Shaping a minibinder against a DUF59 domain-containing protein

An aspartate stood out at this site, a negative charge on a helix otherwise rich in leucine, valine and alanine. It belonged to our target, a DUF59 domain-containing protein from Pseudomonadota, and facing it was an 84-residue, three-helix minibinder. All the structures and binding effects here came from prediction, and none was measured.

Target sequence: MAVKITIADDDVALDTGGIAVDAPLREKAIHALRNVYDPELPINIYDLGLIYGLEIDEAAAKAHITMTLTAPNCPVAEELPRQAQAAVAAATGFATTLKLTFDPPWNKNDLTLDVKLALGLL

Starting binder: SEEEEKLKLIARVLRLIAQILLYKVKKSIKKGKKKKEIKKEVKKELKKIRKRLKQIFDSKKQIKAIDKKIDRIQKYLLKEIKNQ

Here is the predicted structure of the unmutated complex.
């Protein structure tokens, strides 16, 4: 949905106006993950499909991330998961755990059409 | 309809493009690159993206949406560079 009006102004303004204070915690966590960027592909890790699972347990005040990397031997194998974990913890205020997995392996062919087109245009 | 789906796809693609270019702008500013050069690069990238999108999406309505959204993205990014 266009945030305020039409698509374009809302599209470019949404990252700075951020997320409503009272938005659901899952939406806040996803927004935060969209500010974490893969160093090899200039797409945020959520839209790149690196997040396999995001569980928010409000009763326990805990969050859990299941994620992968674009390659198993990525030189930033510790840094990117740490950034994702920190982003969700800050956005939710919850203790956040993370599982790094390569099963299934990430496949660029499973990207959504909009991500494939954006990558092709850059 | 198919036209509506293509317009939604254009919007999603350009939202991603705007986010990516903003990230690159912020990174270039952190590296100390001159604002004049960053602005020039943004304009060049958006000109290229506009042309490539029109090769994919060529209806009158699609072209109008592409032009409108890219103009807004450019205005936004140039303003962000100025305010840094």

That aspartate, the target's Asp114, formed a salt bridge with the binder's Arg12. Along binder helix 1, Leu9, Val13, Leu16 and Ile17 lay against the same target helix, while Gln19, Ile20 and Tyr23 met the target loop running from Tyr37 to Ile43. Binder helix 2 covered the target's Leu121, and helix 3 reached an acidic loop near the target's N-terminus. Every edit was made in the binder, and each design was built on and compared with the best so far, which I'll call the template.

1. Ile17→Met, Glu45→Leu and Arg52→Gln left predicted binding about unchanged. Methionine lay against the target's Ala118 and Leu121, as isoleucine had. On binder helix 2, Leu45 made no lasting contact, and Gln52 still touched the target's Leu121 but lacked arginine's hydrogen bonds to the backbone of Gly120 and Leu121. Those bonds seemed dispensable here. The starting binder remained the template.

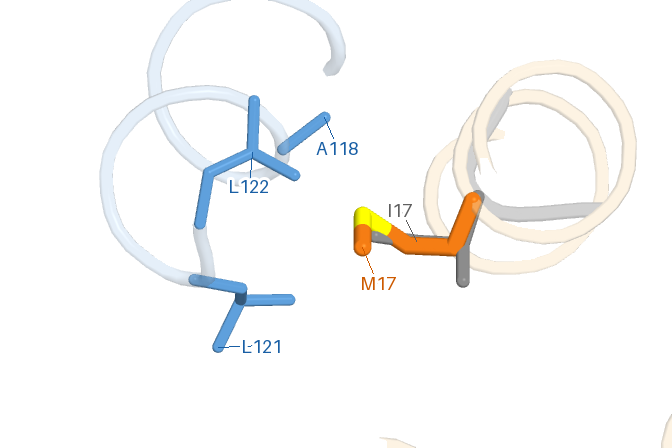
Ile17→Met, with the old side chain in gray, the new one in orange, and the target's Ala118, Leu121 and Leu122 in blue. Dashes in these pictures mark polar contacts in a single prediction; a bond that most other predictions lack is treated as absent in the text.

2. Leu16→Phe, Lys69→Arg and Arg72→Ala came out behind in the prediction. The phenylalanine reached the target's Ile43 but gave up Ala118. On binder helix 3, Arg69 gained a salt bridge to the target's Asp10, while the alanine lost one to Asp9. The binder's Gln19 also lost its backbone hydrogen bond to the target's Tyr37, perhaps because the ring fitted differently from leucine.

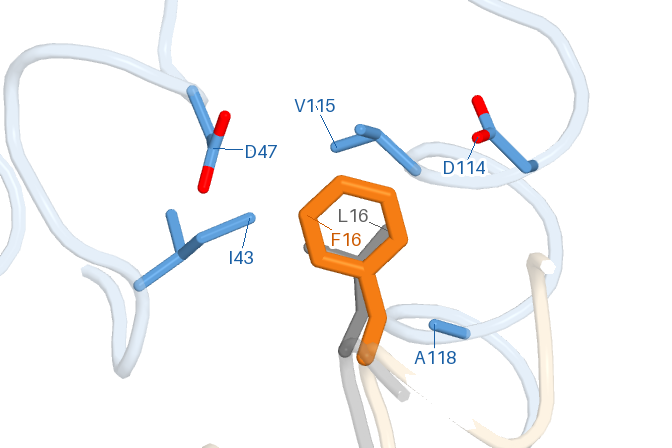
Leu16→Phe among the target's Ile43, Asp47, Asp114, Val115 and Ala118.

3. Val13→Met with Glu80→Met was predicted to weaken binding. Valine had sat against the target's Asp114, Leu117 and Ala118, and the longer methionine traded Ala118 for Leu121. The binder's Glu80 had only grazed the target's Thr16, so a poorer fit at position 13 seemed the likelier cause.

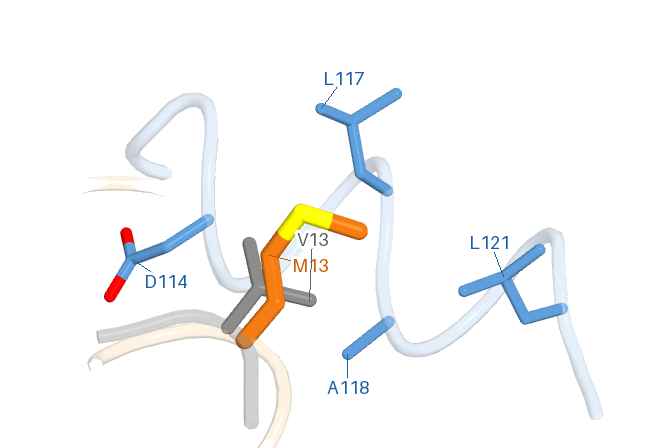
Val13→Met beside the target's Asp114, Leu117, Ala118 and Leu121.

4. With Tyr23→Asn and Lys69→Asn, predicted affinity held about level, and the template stayed. The binder's Asn23 still rested on the target's Tyr37, suggesting that this contact needed no second ring. Its Asn69 exchanged contact with the target's Ala8 for a hydrogen bond to the backbone of Ile7.

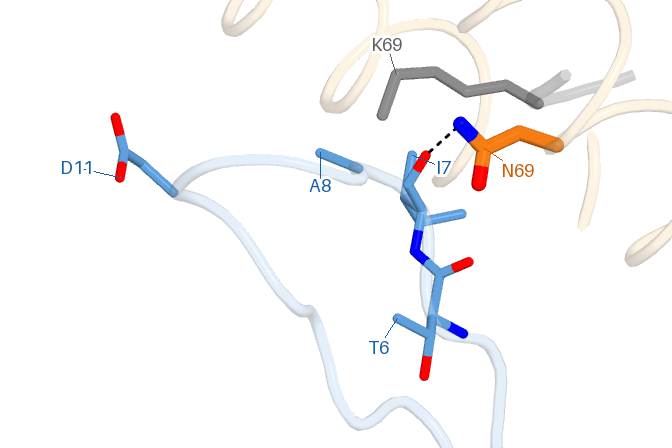
Lys69→Asn near the target's Thr6, Ile7, Ala8 and Asp11.

5. Val13→Tyr and Tyr23→Ile sharply reduced predicted binding. The binder could not be placed reliably on the target, which left no new contacts to interpret. One possibility was that tyrosine was too big for the spot where valine had met the target helix.

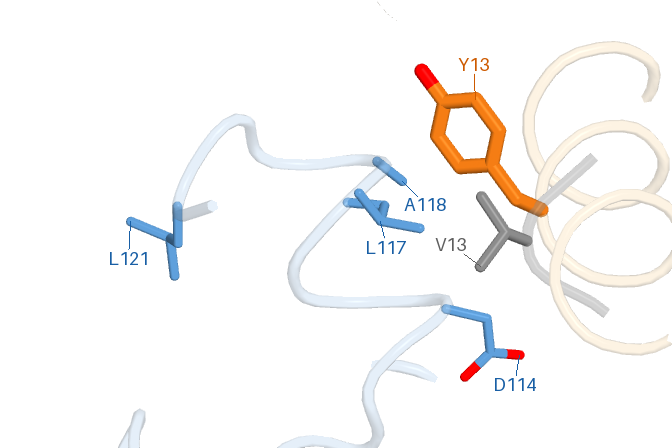
Val13→Tyr with the target's Asp114, Leu117, Ala118 and Leu121.

6. Gln19→Gly, Ile20→Met and Gln62→Ser improved predicted binding. The binder shifted, and where isoleucine had touched the target's Pro42, Ile43 and Leu122, the flexible methionine reached a nonpolar patch of Ala118, Leu119 and Leu122. Glycine kept the backbone hydrogen bond to the target's Tyr37, and losing the side chain may have made room for the move. Binder position 62 had no lasting contact before or after. All three edits went forward in the new template.

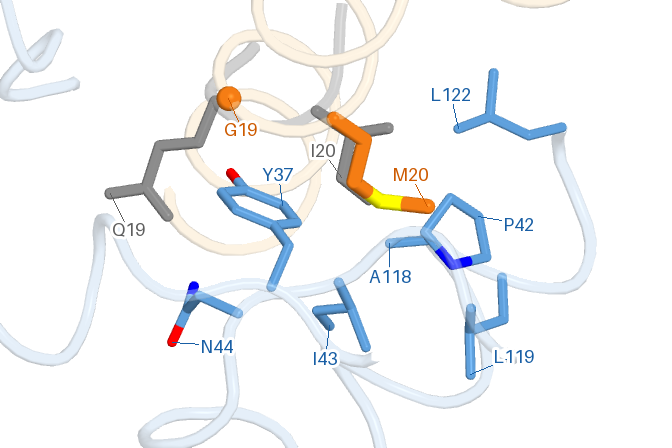
Ile20→Met and Gln19→Gly with the target's Tyr37, Pro42, Ile43, Ala118, Leu119 and Leu122.

7. With Ala11→Tyr and Gly19→Trp, predicted affinity fell steeply. Yet the tyrosine found a new contact with the target's Asp10, and the tryptophan spread over Asp15, Thr16, Gly17 and Asn35 while keeping the backbone bond to Tyr37. The added contacts did not explain the loss, although pressing large rings against polar residues can cost them favorable contact with water.

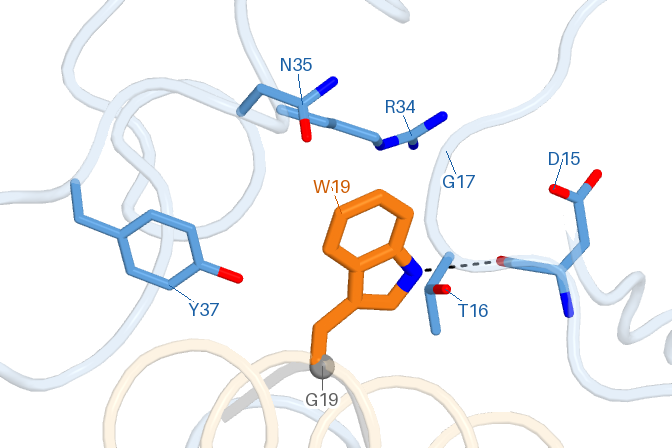
Gly19→Trp beside the target's Asp15, Thr16, Gly17, Asn35 and Tyr37.

8. Val13→His, Tyr23→Phe and Ile73→Leu came out far behind in the prediction. As in design 5, no trustworthy complex emerged. Both designs put a ring in place of the binder's Val13, hinting at crowding against the target helix, but both also altered binder position 23.

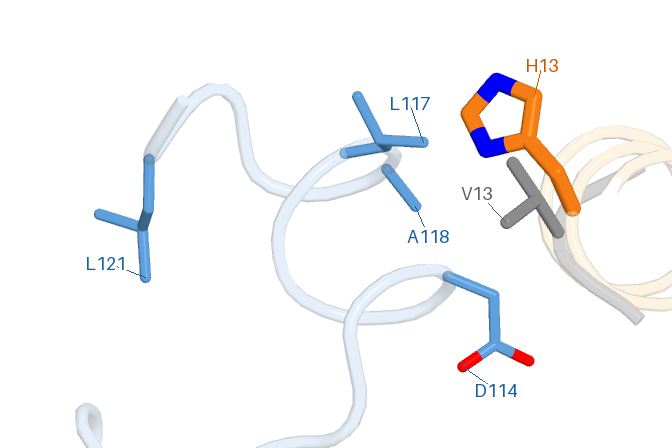
Val13→His with the target's Asp114, Leu117, Ala118 and Leu121.

9. Arg12→Lys and Leu16→Thr were predicted to weaken binding greatly. Lysine kept the positive charge and still touched the target's Asp114, but the salt bridge was gone. Leucine had spanned the target's Asp47, Asp114, Val115 and Ala118, whereas the small, polar threonine reached only Ala118. The binder moved as well, plausibly because two neighboring anchors had loosened at once.

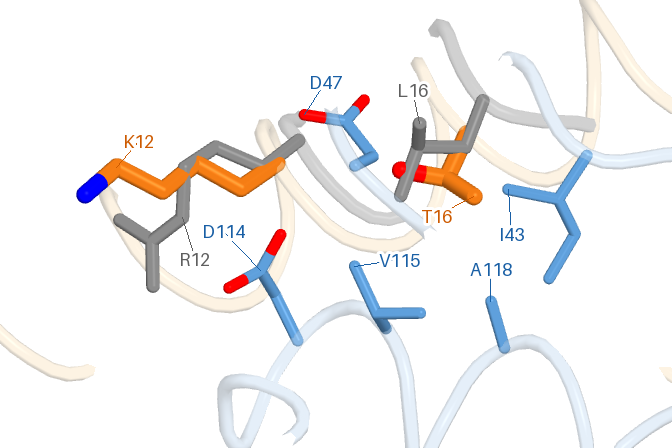
Leu16→Thr and Arg12→Lys facing the target's Asp47, Asp114, Val115 and Ala118.

10. After Met20→Leu and Lys68→Ala, predicted binding was essentially unchanged. Leucine kept the target's Leu122, swapped Ala118 and Leu119 for Tyr37 and Pro42, and added a backbone hydrogen bond to Tyr37. The alanine merely brushed the target's Ile7. One set of nonpolar contacts apparently stood in for another, and neither edit was kept.

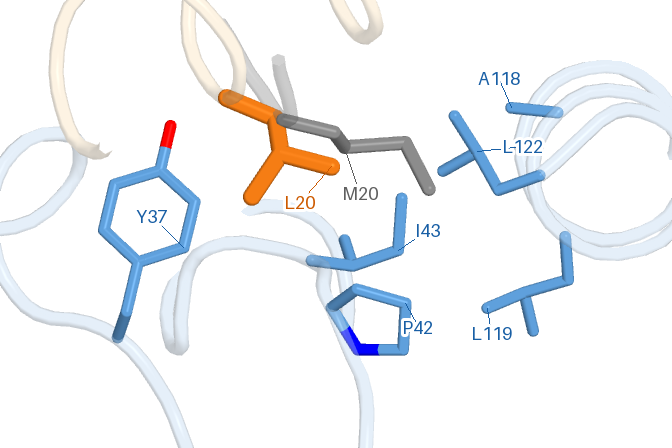
Met20→Leu among the target's Tyr37, Pro42, Ala118, Leu119 and Leu122.

11. Arg15→Tyr with Leu16→Arg brought a large fall in predicted affinity. The tyrosine removed a positive charge from beside the target's Arg34 and touched Ile5. The new arginine kept leucine's partners and formed salt bridges to the target's Asp47 and Asp114. However, the binder shifted, and its Gly19 lost the bond to the target's Tyr37. Perhaps the bridges could not repay the cost of confining a charge in leucine's place.

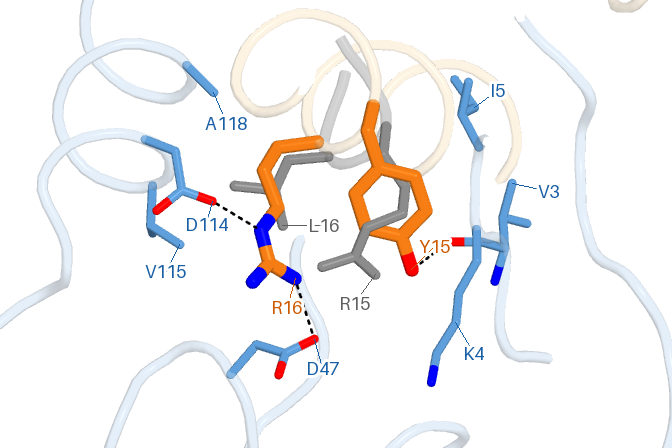
Leu16→Arg and Arg15→Tyr with the target's Ile5, Asp47, Asp114, Val115 and Ala118.

12. Tyr23→Asn and Lys69→Arg came out about even in the prediction and were not carried forward. Asparagine again held the contact with the target's Tyr37. Arginine only skimmed the target's acidic loop, as lysine had in this template, so little changed at either position.

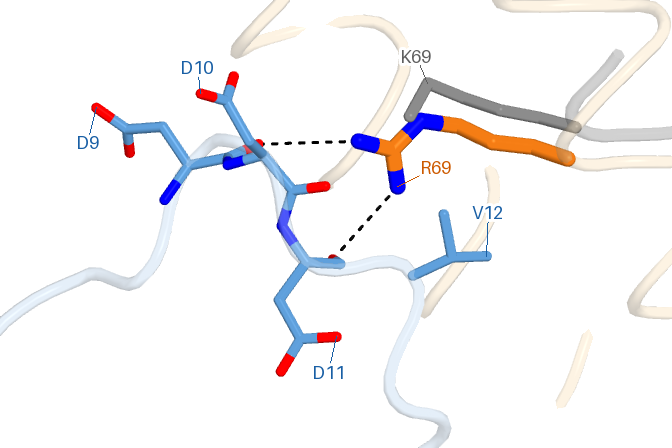
Lys69→Arg near the target's Asp9, Asp10, Asp11 and Val12.

13. Tyr23→Leu, Arg72→Gln and Tyr76→Phe reduced predicted binding. Leucine still met the target's Tyr37, so the cost more likely lay in binder helix 3. There Arg72 had hydrogen-bonded to the backbone of the target's Asp9, and Tyr76 had leaned on the target's Thr16. Neither the shorter, neutral glutamine nor the ring without its hydroxyl held a lasting contact.

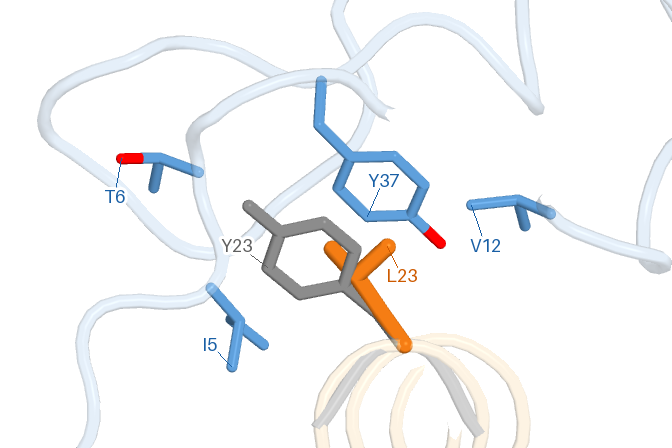
Tyr23→Leu, with the old binder laid onto the new pose, and the target's Ile5, Thr6, Val12 and Tyr37.

14. With Leu21→Ile and Leu22→Asn, predicted affinity rose. Isoleucine largely gave up leucine's contact with the target's Leu122, while asparagine settled against the target's Thr16 from a position that had been idle. The binder's Arg15 also gained a salt bridge to the target's Asp15. A small polar side chain may have suited that polar stretch of loop, though the edits were not tested apart. Both entered the template.

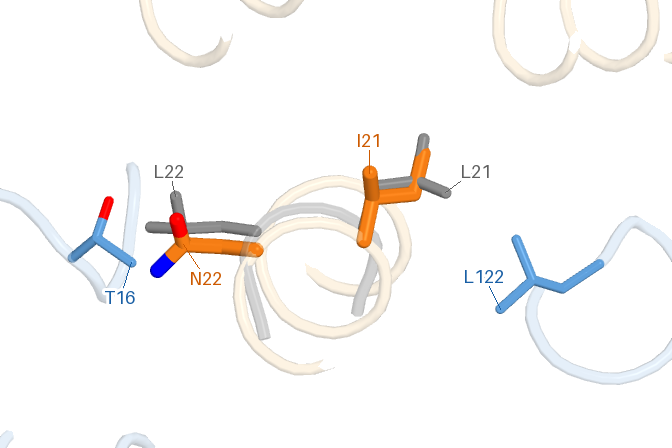
Leu22→Asn and Leu21→Ile with the target's Thr16 and Leu122.

15. Gly19→Gln and Lys69→Arg were predicted to weaken binding severely. The arginine formed a salt bridge with the target's Asp10, but the glutamine lacked glycine's backbone bond to Tyr37. The binder shifted, its Met20 leaving the target's Leu122 and its Arg15 no longer nestling against the target's Ala13 and Asp15. Since Lys69→Arg had been tolerated in design 12, the restored bulk at position 19 was the stronger suspect.

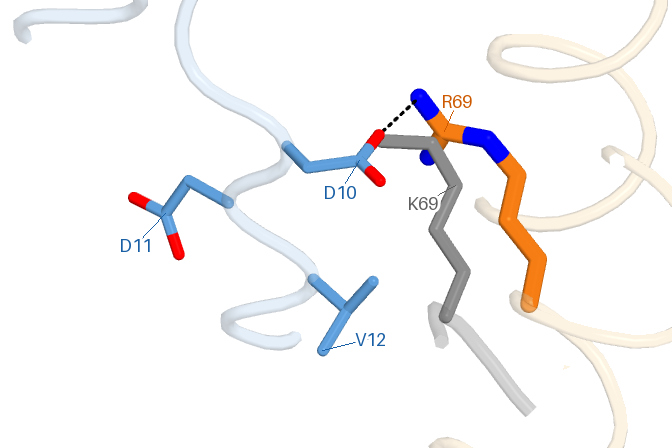
Lys69→Arg beside the target's Asp10, Asp11 and Val12.

16. Val13→Thr, Arg15→Gln and Tyr23→Val finished far behind the template in the prediction. Neutral glutamine lost all of arginine's contacts, including salt bridges to the target's Asp15 and Asp47. Threonine lost touch with the target's Asp114, and the new valine with Pro42. The binder moved, and its Met20 came away from the target's Leu119 and Leu122. The missing charge probably mattered, but it was one loss among several.

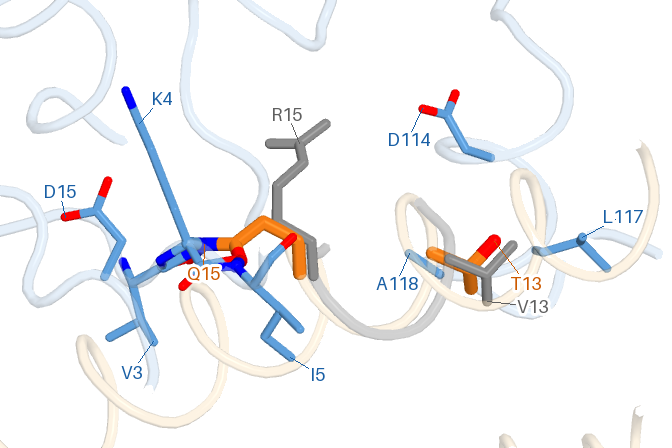
Arg15→Gln and Val13→Thr with the target's Ile5, Asp15, Asp114, Leu117 and Ala118.

17. Gly19→Gln, Met20→Ile and Lys69→Arg greatly reduced predicted binding. Isoleucine returned to the target's Pro42 and gave up Ala118 and Leu119, while the binder's Asn22 lost the target's Thr16. This time the backbone bond to the target's Tyr37 survived, and the arginine paired with Asp9. Neither was enough, which suggested that the fit around binder positions 19 and 20 counted for more.

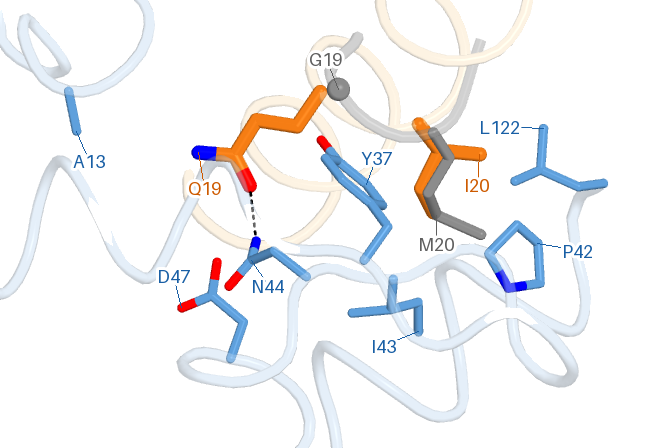
Met20→Ile and Gly19→Gln among the target's Tyr37, Pro42, Ile43, Asn44 and Leu122.

18. With Leu16→His, Lys69→Asn and Ile73→Phe, predicted affinity fell. Histidine kept leucine's partners, added the target's Ile43 and hydrogen-bonded to Asp114. The asparagine and phenylalanine left the target's Val12 for Ile5 and Leu14, respectively. In the shifted complex, the binder's Arg15 lost its salt bridge to the target's Asp15, which may have outweighed the gains.

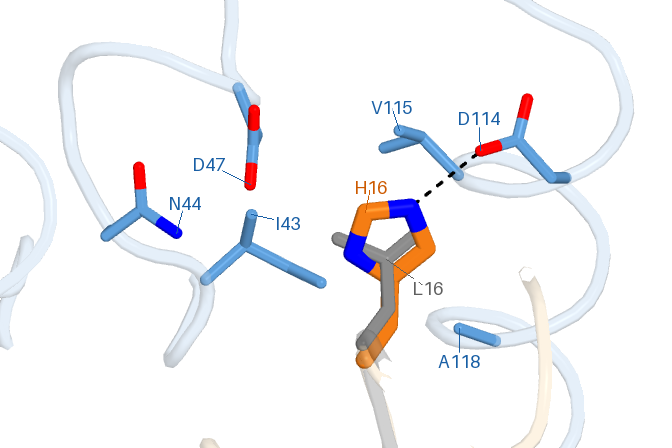
Leu16→His among the target's Ile43, Asp47, Asp114, Val115 and Ala118.

19. Lys69→Leu and Arg72→His came out behind in the prediction. Leucine preserved the contact with the target's Val12, but the shorter, mostly neutral histidine lost arginine's hold on Asp9 and Asp10. The binder's Arg15 again parted from the target's Asp15. Removing positive charge may have made helix 3 a poorer partner for this acidic loop.

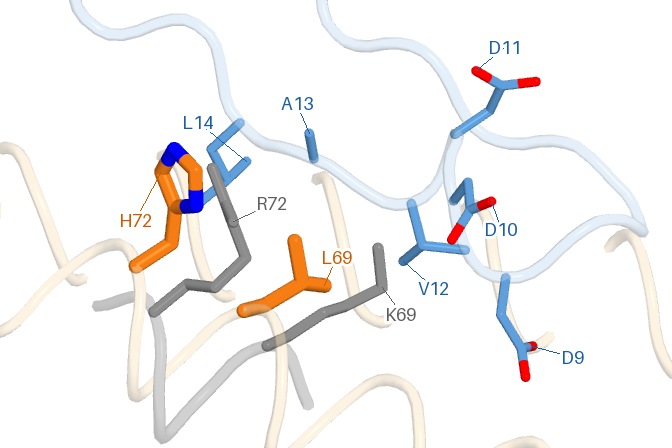
Lys69→Leu and Arg72→His along the target's loop from Asp9 to Leu14.

The best overall was design 14, which carried Gln19→Gly, Ile20→Met, Leu21→Ile, Leu22→Asn and Gln62→Ser. Its predicted binding was greatly improved over the start, and its interface was modelled with confidence.

Final binder: SEEEEKLKLIARVLRLIAGMINYKVKKSIKKGKKKKEIKKEVKKELKKIRKRLKQIFDSKKSIKAIDKKIDRIQKYLLKEIKNQ

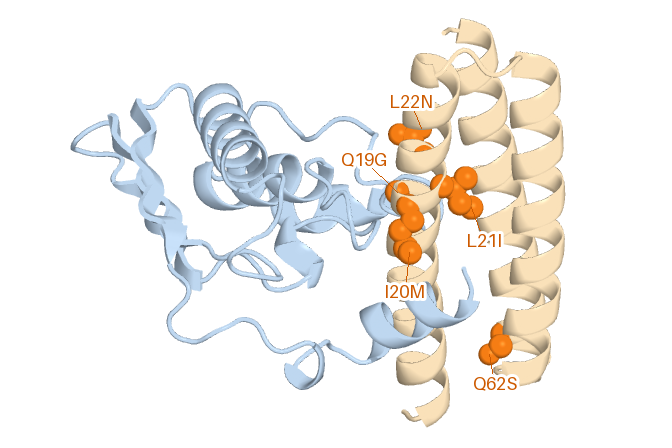
The whole final complex, with the target in pale blue, the binder in pale orange, and side chains that differ from the start as orange spheres.

So what did this target want from a binder? Edits always came in groups, so any preference at a single position was an inference. The predictions favored an interface carried by binder helix 1, with compact nonpolar side chains at Leu9, Val13 and Leu16, and with Arg12 paired to the target's Asp114. Further along that binder helix, they favored glycine at 19, methionine or leucine at 20 to reach the target's Leu122 and its neighbors, and isoleucine at 21 together with asparagine at 22.

Around that core, they favored the binder's Arg15 bridging the target's Asp15 and Asp47, and the binder's Arg72 and Tyr76 lying along the acidic loop. Binder positions 17, 23, 52 and 69 each tolerated some substitution. The things to avoid, by these predictions, were larger or polar side chains at binder position 13, aromatic, polar or charged ones at 16, renewed bulk at 19, and loss of the arginines at 12, 15 and 72. Extra contacts, even salt bridges, often failed to raise predicted affinity when the existing fit of helix 1 was disturbed.